What shapes a minibinder for a halobacterial Mrr domain protein

The target is a restriction endonuclease type IV Mrr domain-containing protein from Halobacteria.

Target sequence: MERVDWRTFEDRVKRYFEQYFGRSFIREKEWRVGQEQVHKFDSVSKDGEIVIECKSYTWVNGEDIPPAKISTLNETLLFLSRVEAERKMIVIQDDFRDSDDKSLAEYYVDHYGGLMDDVEVWSYIPQSSIEDDEVEQIRESGKVYYEEL

Starting minibinder: QRRLSPESRALLEQVKPIKDAYDAQVKAALERGASNAELEALKQEALARVREALAGVGAERLPIVVYEFEKDLNRVKRKHRYLLYKRRAAQQ

Predicted complex (target, then binder):
Amino acid sequence: MERVDWRTFEDRVKRYFEQYFGRSFIREKEWRVGQEQVHKFDSVSKDGEIVIECKSYTWVNGEDIPPAKISTLNETLLFLSRVEAERKMIVIQDDFRDSDDKSLAEYYVDHYGGLMDDVEVWSYIPQSSIEDDEVEQIRESGKVYYEEL
Amino acid sequence: QRRLSPESRALLEQVKPIKDAYDAQVKAALERGASNAELEALKQEALARVREALAGVGAERLPIVVYEFEKDLNRVKRKHRYLLYKRRAAQQ
Repeated sequence: MERVDWRTFEDRVKRYFEQYFGRSFIREKEWRVGQEQVHKFDSVSKDGEIVIECKSYTWVNGEDIPPAKISTLNETLLFLSRVEAERKMIVIQDDFRDSDDKSLAEYYVDHYGGLMDDVEVWSYIPQSSIEDDEVEQIRESGKVYYEEL
Repeated sequence: QRRLSPESRALLEQVKPIKDAYDAQVKAALERGASNAELEALKQEALARVREALAGVGAERLPIVVYEFEKDLNRVKRKHRYLLYKRRAAQQ
């Protein structure tokens, strides 16, 4: 498996989504997220309409998420809730649990989707060529699809 | 997880053989280096078979079941791409 390091992943995500959306992105764009509080978002489209945060997490020992990674994800959700953008995206370099092949990105959505509101979650699996990267939106903005019981 | 009625869950179980056929087809296609267009065609064929098998299902329930089924097909493809890469990395 060819996991790229997190800095390389961030650059790859920028390149992928620039082609995907047909728009230029700016890396590490500072935005005010509170009184006297600024956050650098990993990639932001030049028009400010699309904000991307990248995460390169793996299952701990192939099986568990460490609590510090959950805290970091929740902090990211907080920062995204403070910006006004058309699209807000968490892009996860996905990993699959050894015992049952559970996707880490899907696990996060399943357990924390109630906190995400208008934030999208994307699974990203790099391939040999960026054109072949396996990229899928696994959570849509604000949508809950279920039946009444 | 998503909340589905017992009726929607039963319909997903009814079409599970279509998902299982897709699983095997995608696995084989990826092993022989199939294009993204070929993989998309397999997905659309599976979705067409689900719509045909569930033709008698009401207008409000069918979209729910088809949406969930497509999410399952997408997960199957992601899984096979990940496992193929893991296997190739282990051989190096």

All structures and changes in binding here are computed predictions, not measurements.

Problem: What do S5I in the binder's opening loop and Y67W and R81Y in helix 3 do?

Solution: Predicted binding is essentially unchanged, so the starting design remains the parent. Ile5 trades serine's hydrogen bonding to target Glu147 for packing there and on Leu149, while Trp67 loses hold of target Tyr145. Tyr81 gives up the salt bridge to target Glu134 but makes a backbone hydrogen bond to Gln127. Gains and losses may cancel.

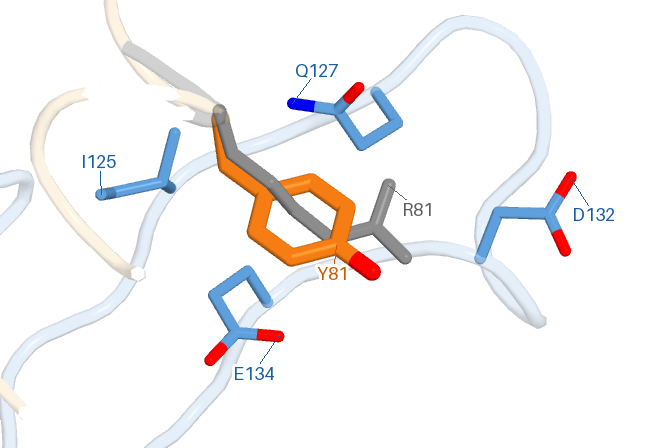
R81Y near target Gln127 and Glu134, with the old side chain gray, the new one orange and target residues blue. Throughout, dashed lines are the polar contacts of just the one model drawn; the text goes by what most predictions agree on, which may be fewer bonds.

Problem: How does helix 3 respond to R75T, R78H, R81N and Y85Q?

Solution: Predicted affinity is far lower, and the mutant cannot be placed reliably. The parent's arginines form salt bridges with the target's Glu106, Glu134 and Glu136, and Tyr85 rests on its Gln127. Removing so much positive charge opposite an acidic surface is a likely cause.

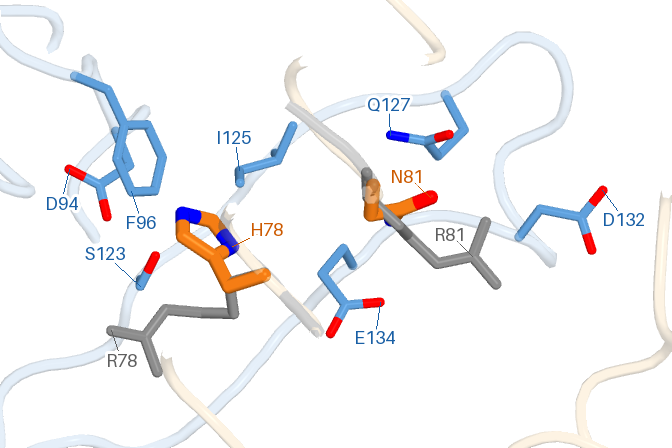
R78H and R81N overlaid on the parent's pose, near target Ile125 and Glu134.

Problem: What about K77Y, R81H and Y82L, on the same helix?

Solution: The modelled interface deteriorates sharply, leaving no dependable pose. In the parent, Lys77 and Arg81 both pair with target Glu134, while Tyr82 hydrogen-bonds to target Asp95 and packs against Phe96 and Ile125. The mutant probably leaves Glu134 without a charged partner, and leucine has no hydroxyl to offer Asp95.

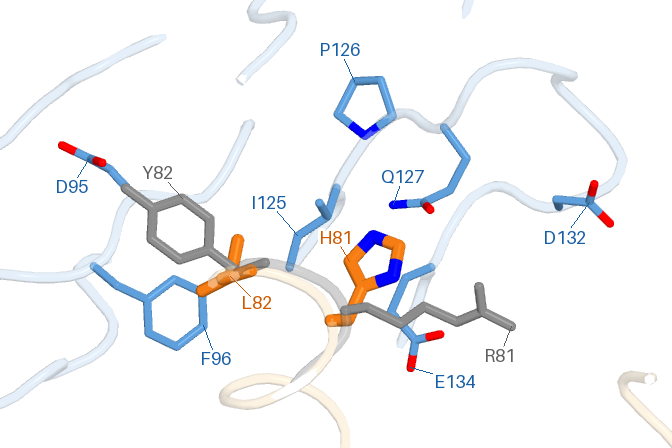
Y82L and R81H overlaid on the parent's pose, near target Asp95, Phe96 and Glu134.

Problem: What happens with S5Y in the opening loop, plus I64F and K77N in helix 3?

Solution: This mutant is predicted to bind much worse, and its position is uncertain. The parent's Ser5 and Ile64 lie against target Glu147, with Ile64 also meeting Tyr145. Aromatic rings may crowd that area, and asparagine cannot keep Lys77's salt bridge to target Glu134.

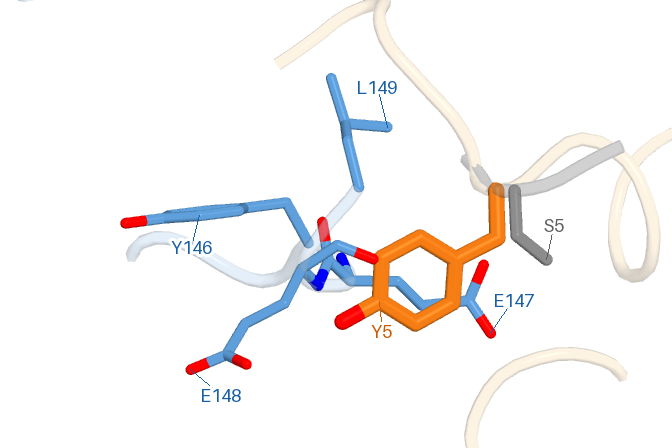
S5Y overlaid on the parent's pose, near target Tyr146 and Glu147.

Problem: How does Q1Y at the N-terminus fare with K71R, R78K and Y85F in helix 3?

Solution: Predicted binding is reduced, with no trustworthy pose. The parent's Gln1 hydrogen-bonds to target Asp110, Lys71 only grazes the target, and Tyr85 lies on its Gln127. Arg78 is the main suspect: it links target Glu106 and Glu136 while packing on Ile125, and lysine keeps the charge without the broad guanidinium group.

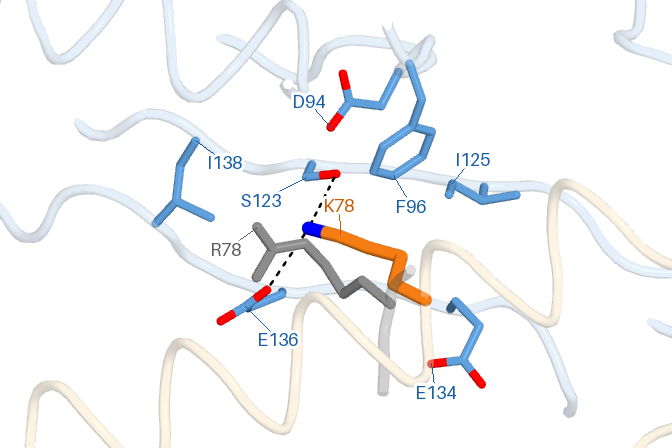
R78K among target Ile125, Glu134 and Glu136.

Problem: What do R75H and K79R, a turn apart in helix 3, do together?

Solution: The mutant is predicted to bind better and becomes the parent. His75 exchanges arginine's salt bridge to target Glu106 for a hydrogen bond, packs on Phe96 and hydrogen-bonds to the backbone of Asp101. Lys79 only packed against target Asp101, whereas Arg79 forms a salt bridge with it and also meets Phe96. These flat, polar groups seem to suit a loop that mixes aromatic and acidic residues.

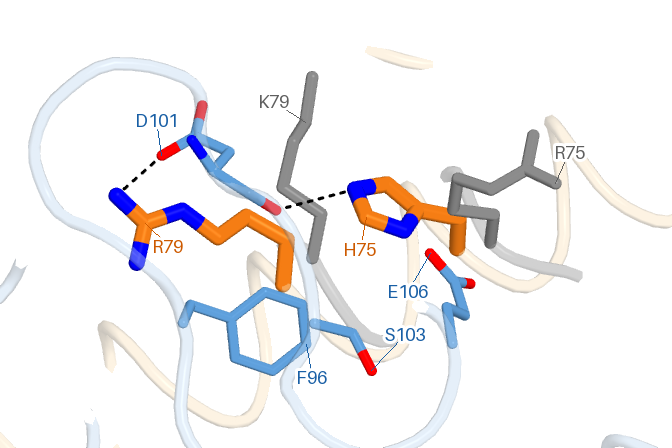
R75H and K79R beside target Phe96, Asp101 and Glu106.

Problem: What follows from Y67L, E68Q and R81D in helix 3?

Solution: The predicted effect is strongly negative, and no convincing pose emerges. The parent's Tyr67 packs on target Tyr145, which Glu68 only brushes. Asp81 would put a negative charge where arginine paired with target Glu134, so repulsion is a plausible contributor.

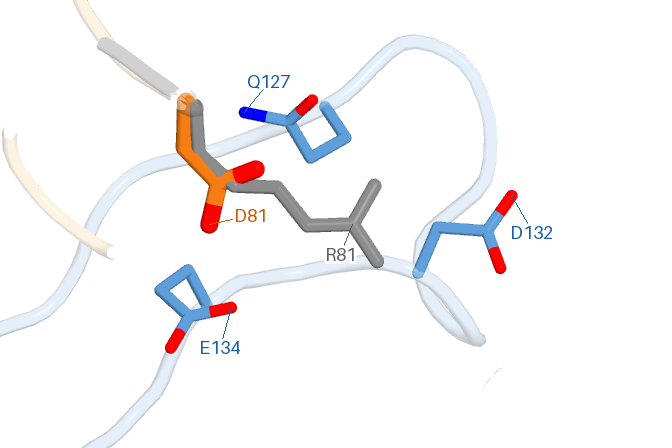
R81D overlaid on the parent's pose, near target Asp132 and Glu134.

Problem: How does N36Y in helix 2 combine with P63A, Y67F and N74Q in helix 3?

Solution: Predicted affinity is lower, and the binder shifts. Tyr36 and Ala63 make no lasting contact, and Phe67 still packs on target Tyr145. The longer Gln74 keeps asparagine's hydrogen bond to target Glu136 and reaches Gln137 and Ile138. Although new salt bridges appear elsewhere, His75 loses its packing on target Phe96 and Glu106 and its bond to the Asp101 backbone, which may outweigh them.

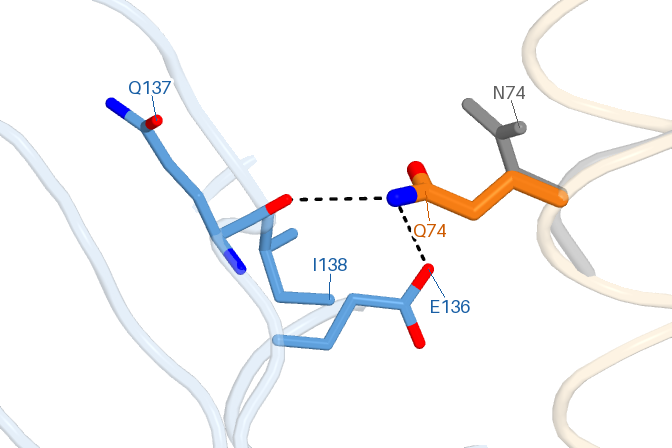
N74Q near target Glu136, Gln137 and Ile138, with the parent overlaid on the new pose.

Problem: What is the effect of A21R in helix 1 with H75R, V76I and R79K in helix 3?

Solution: The modelled interface deteriorates. Binder positions 21 and 76 have no stable target contact before or after, and Lys79 retains arginine's contacts with target Phe96 and Asp101. Arg75 regains the salt bridge to target Glu106 but loses Phe96 and the Asp101 backbone. That suggests histidine fits better here, though the replacement is not isolated.

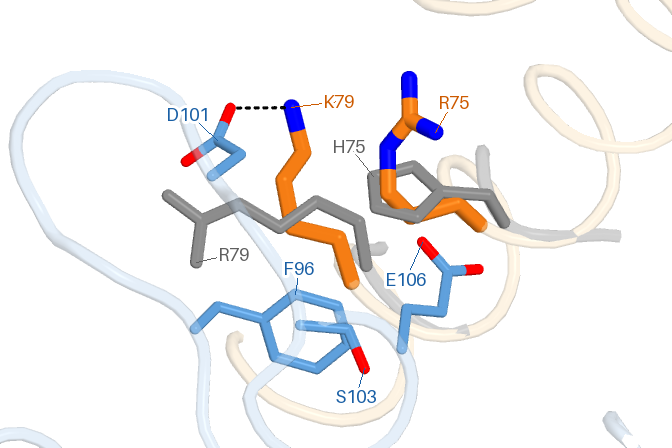
H75R and R79K beside target Phe96, Asp101 and Glu106.

Problem: What do R81A, Y85F and A89E do toward the end of helix 3?

Solution: Predicted binding is improved, and this mutant is the new parent. Ala81 drops the salt bridge to target Glu134 but still packs there and gains a backbone hydrogen bond to Gln127. Phe85 keeps tyrosine's packing on target Pro126 and Gln127 and adds Val4, while position 89 remains peripheral. Binder Tyr82 also settles against target Asp95. A small residue beside a nonpolar ring may let the helix sit more snugly.

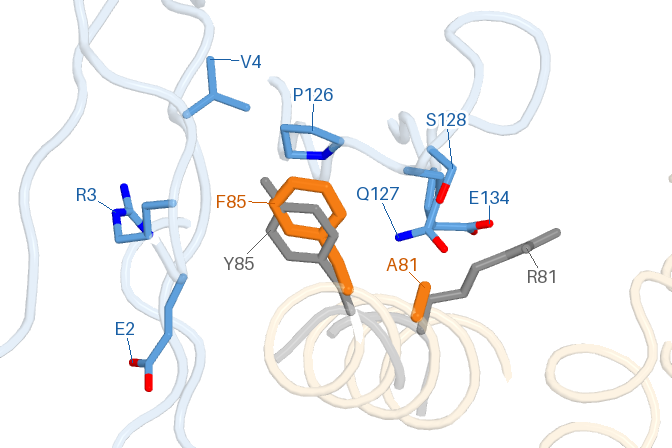
Y85F and R81A near target Val4, Pro126, Gln127 and Glu134.

Problem: How do S8A and K16A in helix 1 fare with H75R and F85A in helix 3?

Solution: The mutant is predicted to bind far worse. Ala8 loses serine's hydrogen bond to target Glu147, while position 16 stays out of contact. Arg75 keeps only packing on target Glu106, and Ala85 merely skims the target's Pro126 and Gln127, where phenylalanine packed. Binder Arg78 also loses a salt bridge to target Asp94. The damage is probably shared among these sites.

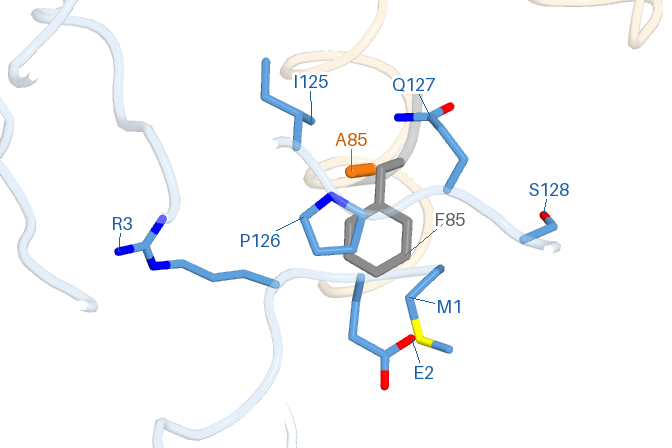
F85A near target Ile125, Pro126 and Gln127.

Problem: What about S8H in helix 1 with R61K, F85K and E89K in helix 3?

Solution: Predicted affinity is much lower, and the pose is unreliable. The parent's Ser8 and Arg61 both engage target Glu147, and Glu89 hardly reaches the target. Lys85 would put a flexible, charged chain where a ring lay on target Val4 and Pro126, probably a poor match for those nonpolar residues.

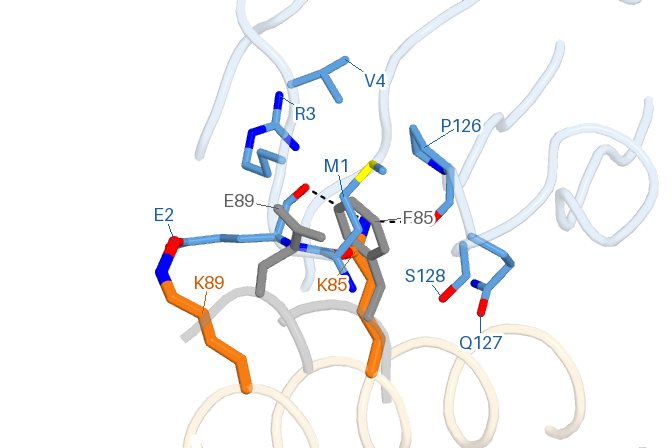
F85K and E89K near target Met1, Val4 and Pro126.

Problem: What happens to helix 3 with E68D and R78N?

Solution: The predicted effect is large and negative, with no credible placement of the binder. The parent's Glu68 has no lasting target contact, which points to the loss of Arg78. Short, neutral asparagine cannot reproduce its salt bridges to target Asp94, Glu106 and Glu136.

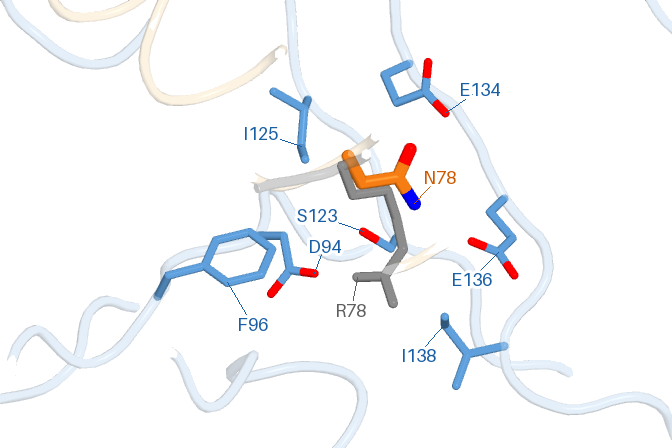
R78N overlaid on the parent's pose, near target Asp94, Ile125 and Glu136.

Problem: How do Q1G at the N-terminus, P6T and K16E in helix 1, and K71H in helix 3 work together?

Solution: The modelled interface improves, making this mutant the parent. Position 1 remains marginal, and positions 6 and 16 make no stable contact. His71 packs on target Arg139, where lysine had no steady partner. Binder Tyr67 now also packs on that arginine and hydrogen-bonds to the target's Glu140 backbone, although Phe85 loses target Val4 and Gln127. Rings may suit Arg139 better than another positive charge, but no single replacement can take the credit.

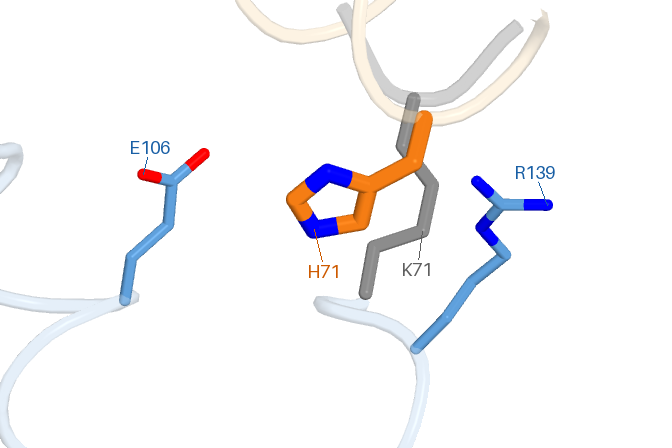
K71H with target Arg139 and Glu106.

Problem: What do R78M and Y82K, on successive turns of helix 3, do?

Solution: Predicted binding is greatly reduced, and the mutant finds no reliable pose. Methionine might imitate Arg78's packing on target Ile125 but not its salt bridges to Glu106 and Glu136. Lysine could pair with target Asp95, yet lacks the ring that Tyr82 lays against Phe96 and Ile125.

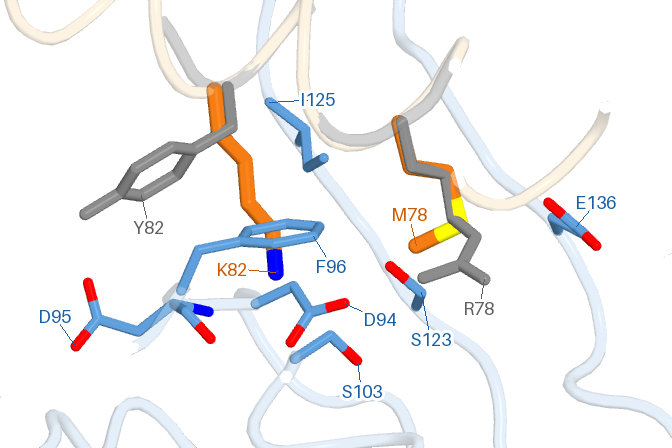
R78M and Y82K overlaid on the parent's pose, near target Asp95, Phe96, Ile125 and Glu136.

The best design carries Q1G, P6T, K16E, K71H, R75H, K79R, R81A, Y85F and A89E. It is predicted to bind far better than the start, with a confidently modelled interface.

Final minibinder: GRRLSTESRALLEQVEPIKDAYDAQVKAALERGASNAELEALKQEALARVREALAGVGAERLPIVVYEFEHDLNHVKRRHAYLLFKRREAQQ

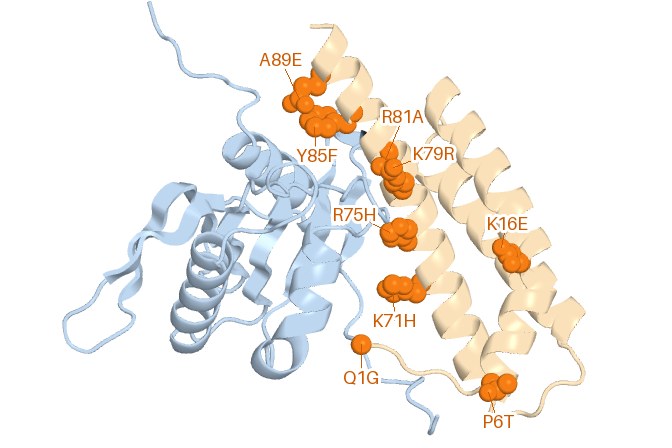
The final complex, with the target pale blue, the binder pale orange and side chains that differ from the start as orange spheres.

The predictions favor an interface carried by binder helix 3, with positive charges facing target acids: Arg78 at Glu106 and Glu136, Lys77 at Glu134, and Arg79 at Asp101. They also favor rings, with His75 and Tyr82 against target Phe96, Phe85 on Ile125 and Pro126, and Tyr67 and His71 against Arg139. Binder Asn74 adds a hydrogen bond to target Glu136, Glu70 pairs with target Arg139, and Arg88 hydrogen-bonds to target Ser128. Alanine is enough at binder position 81.

They argue against replacing the binder's Arg78, even with lysine, or its Lys77 or Tyr82, and against an acid at 81 or a non-aromatic residue at 85. Because every mutant combines replacements, these preferences remain inferences.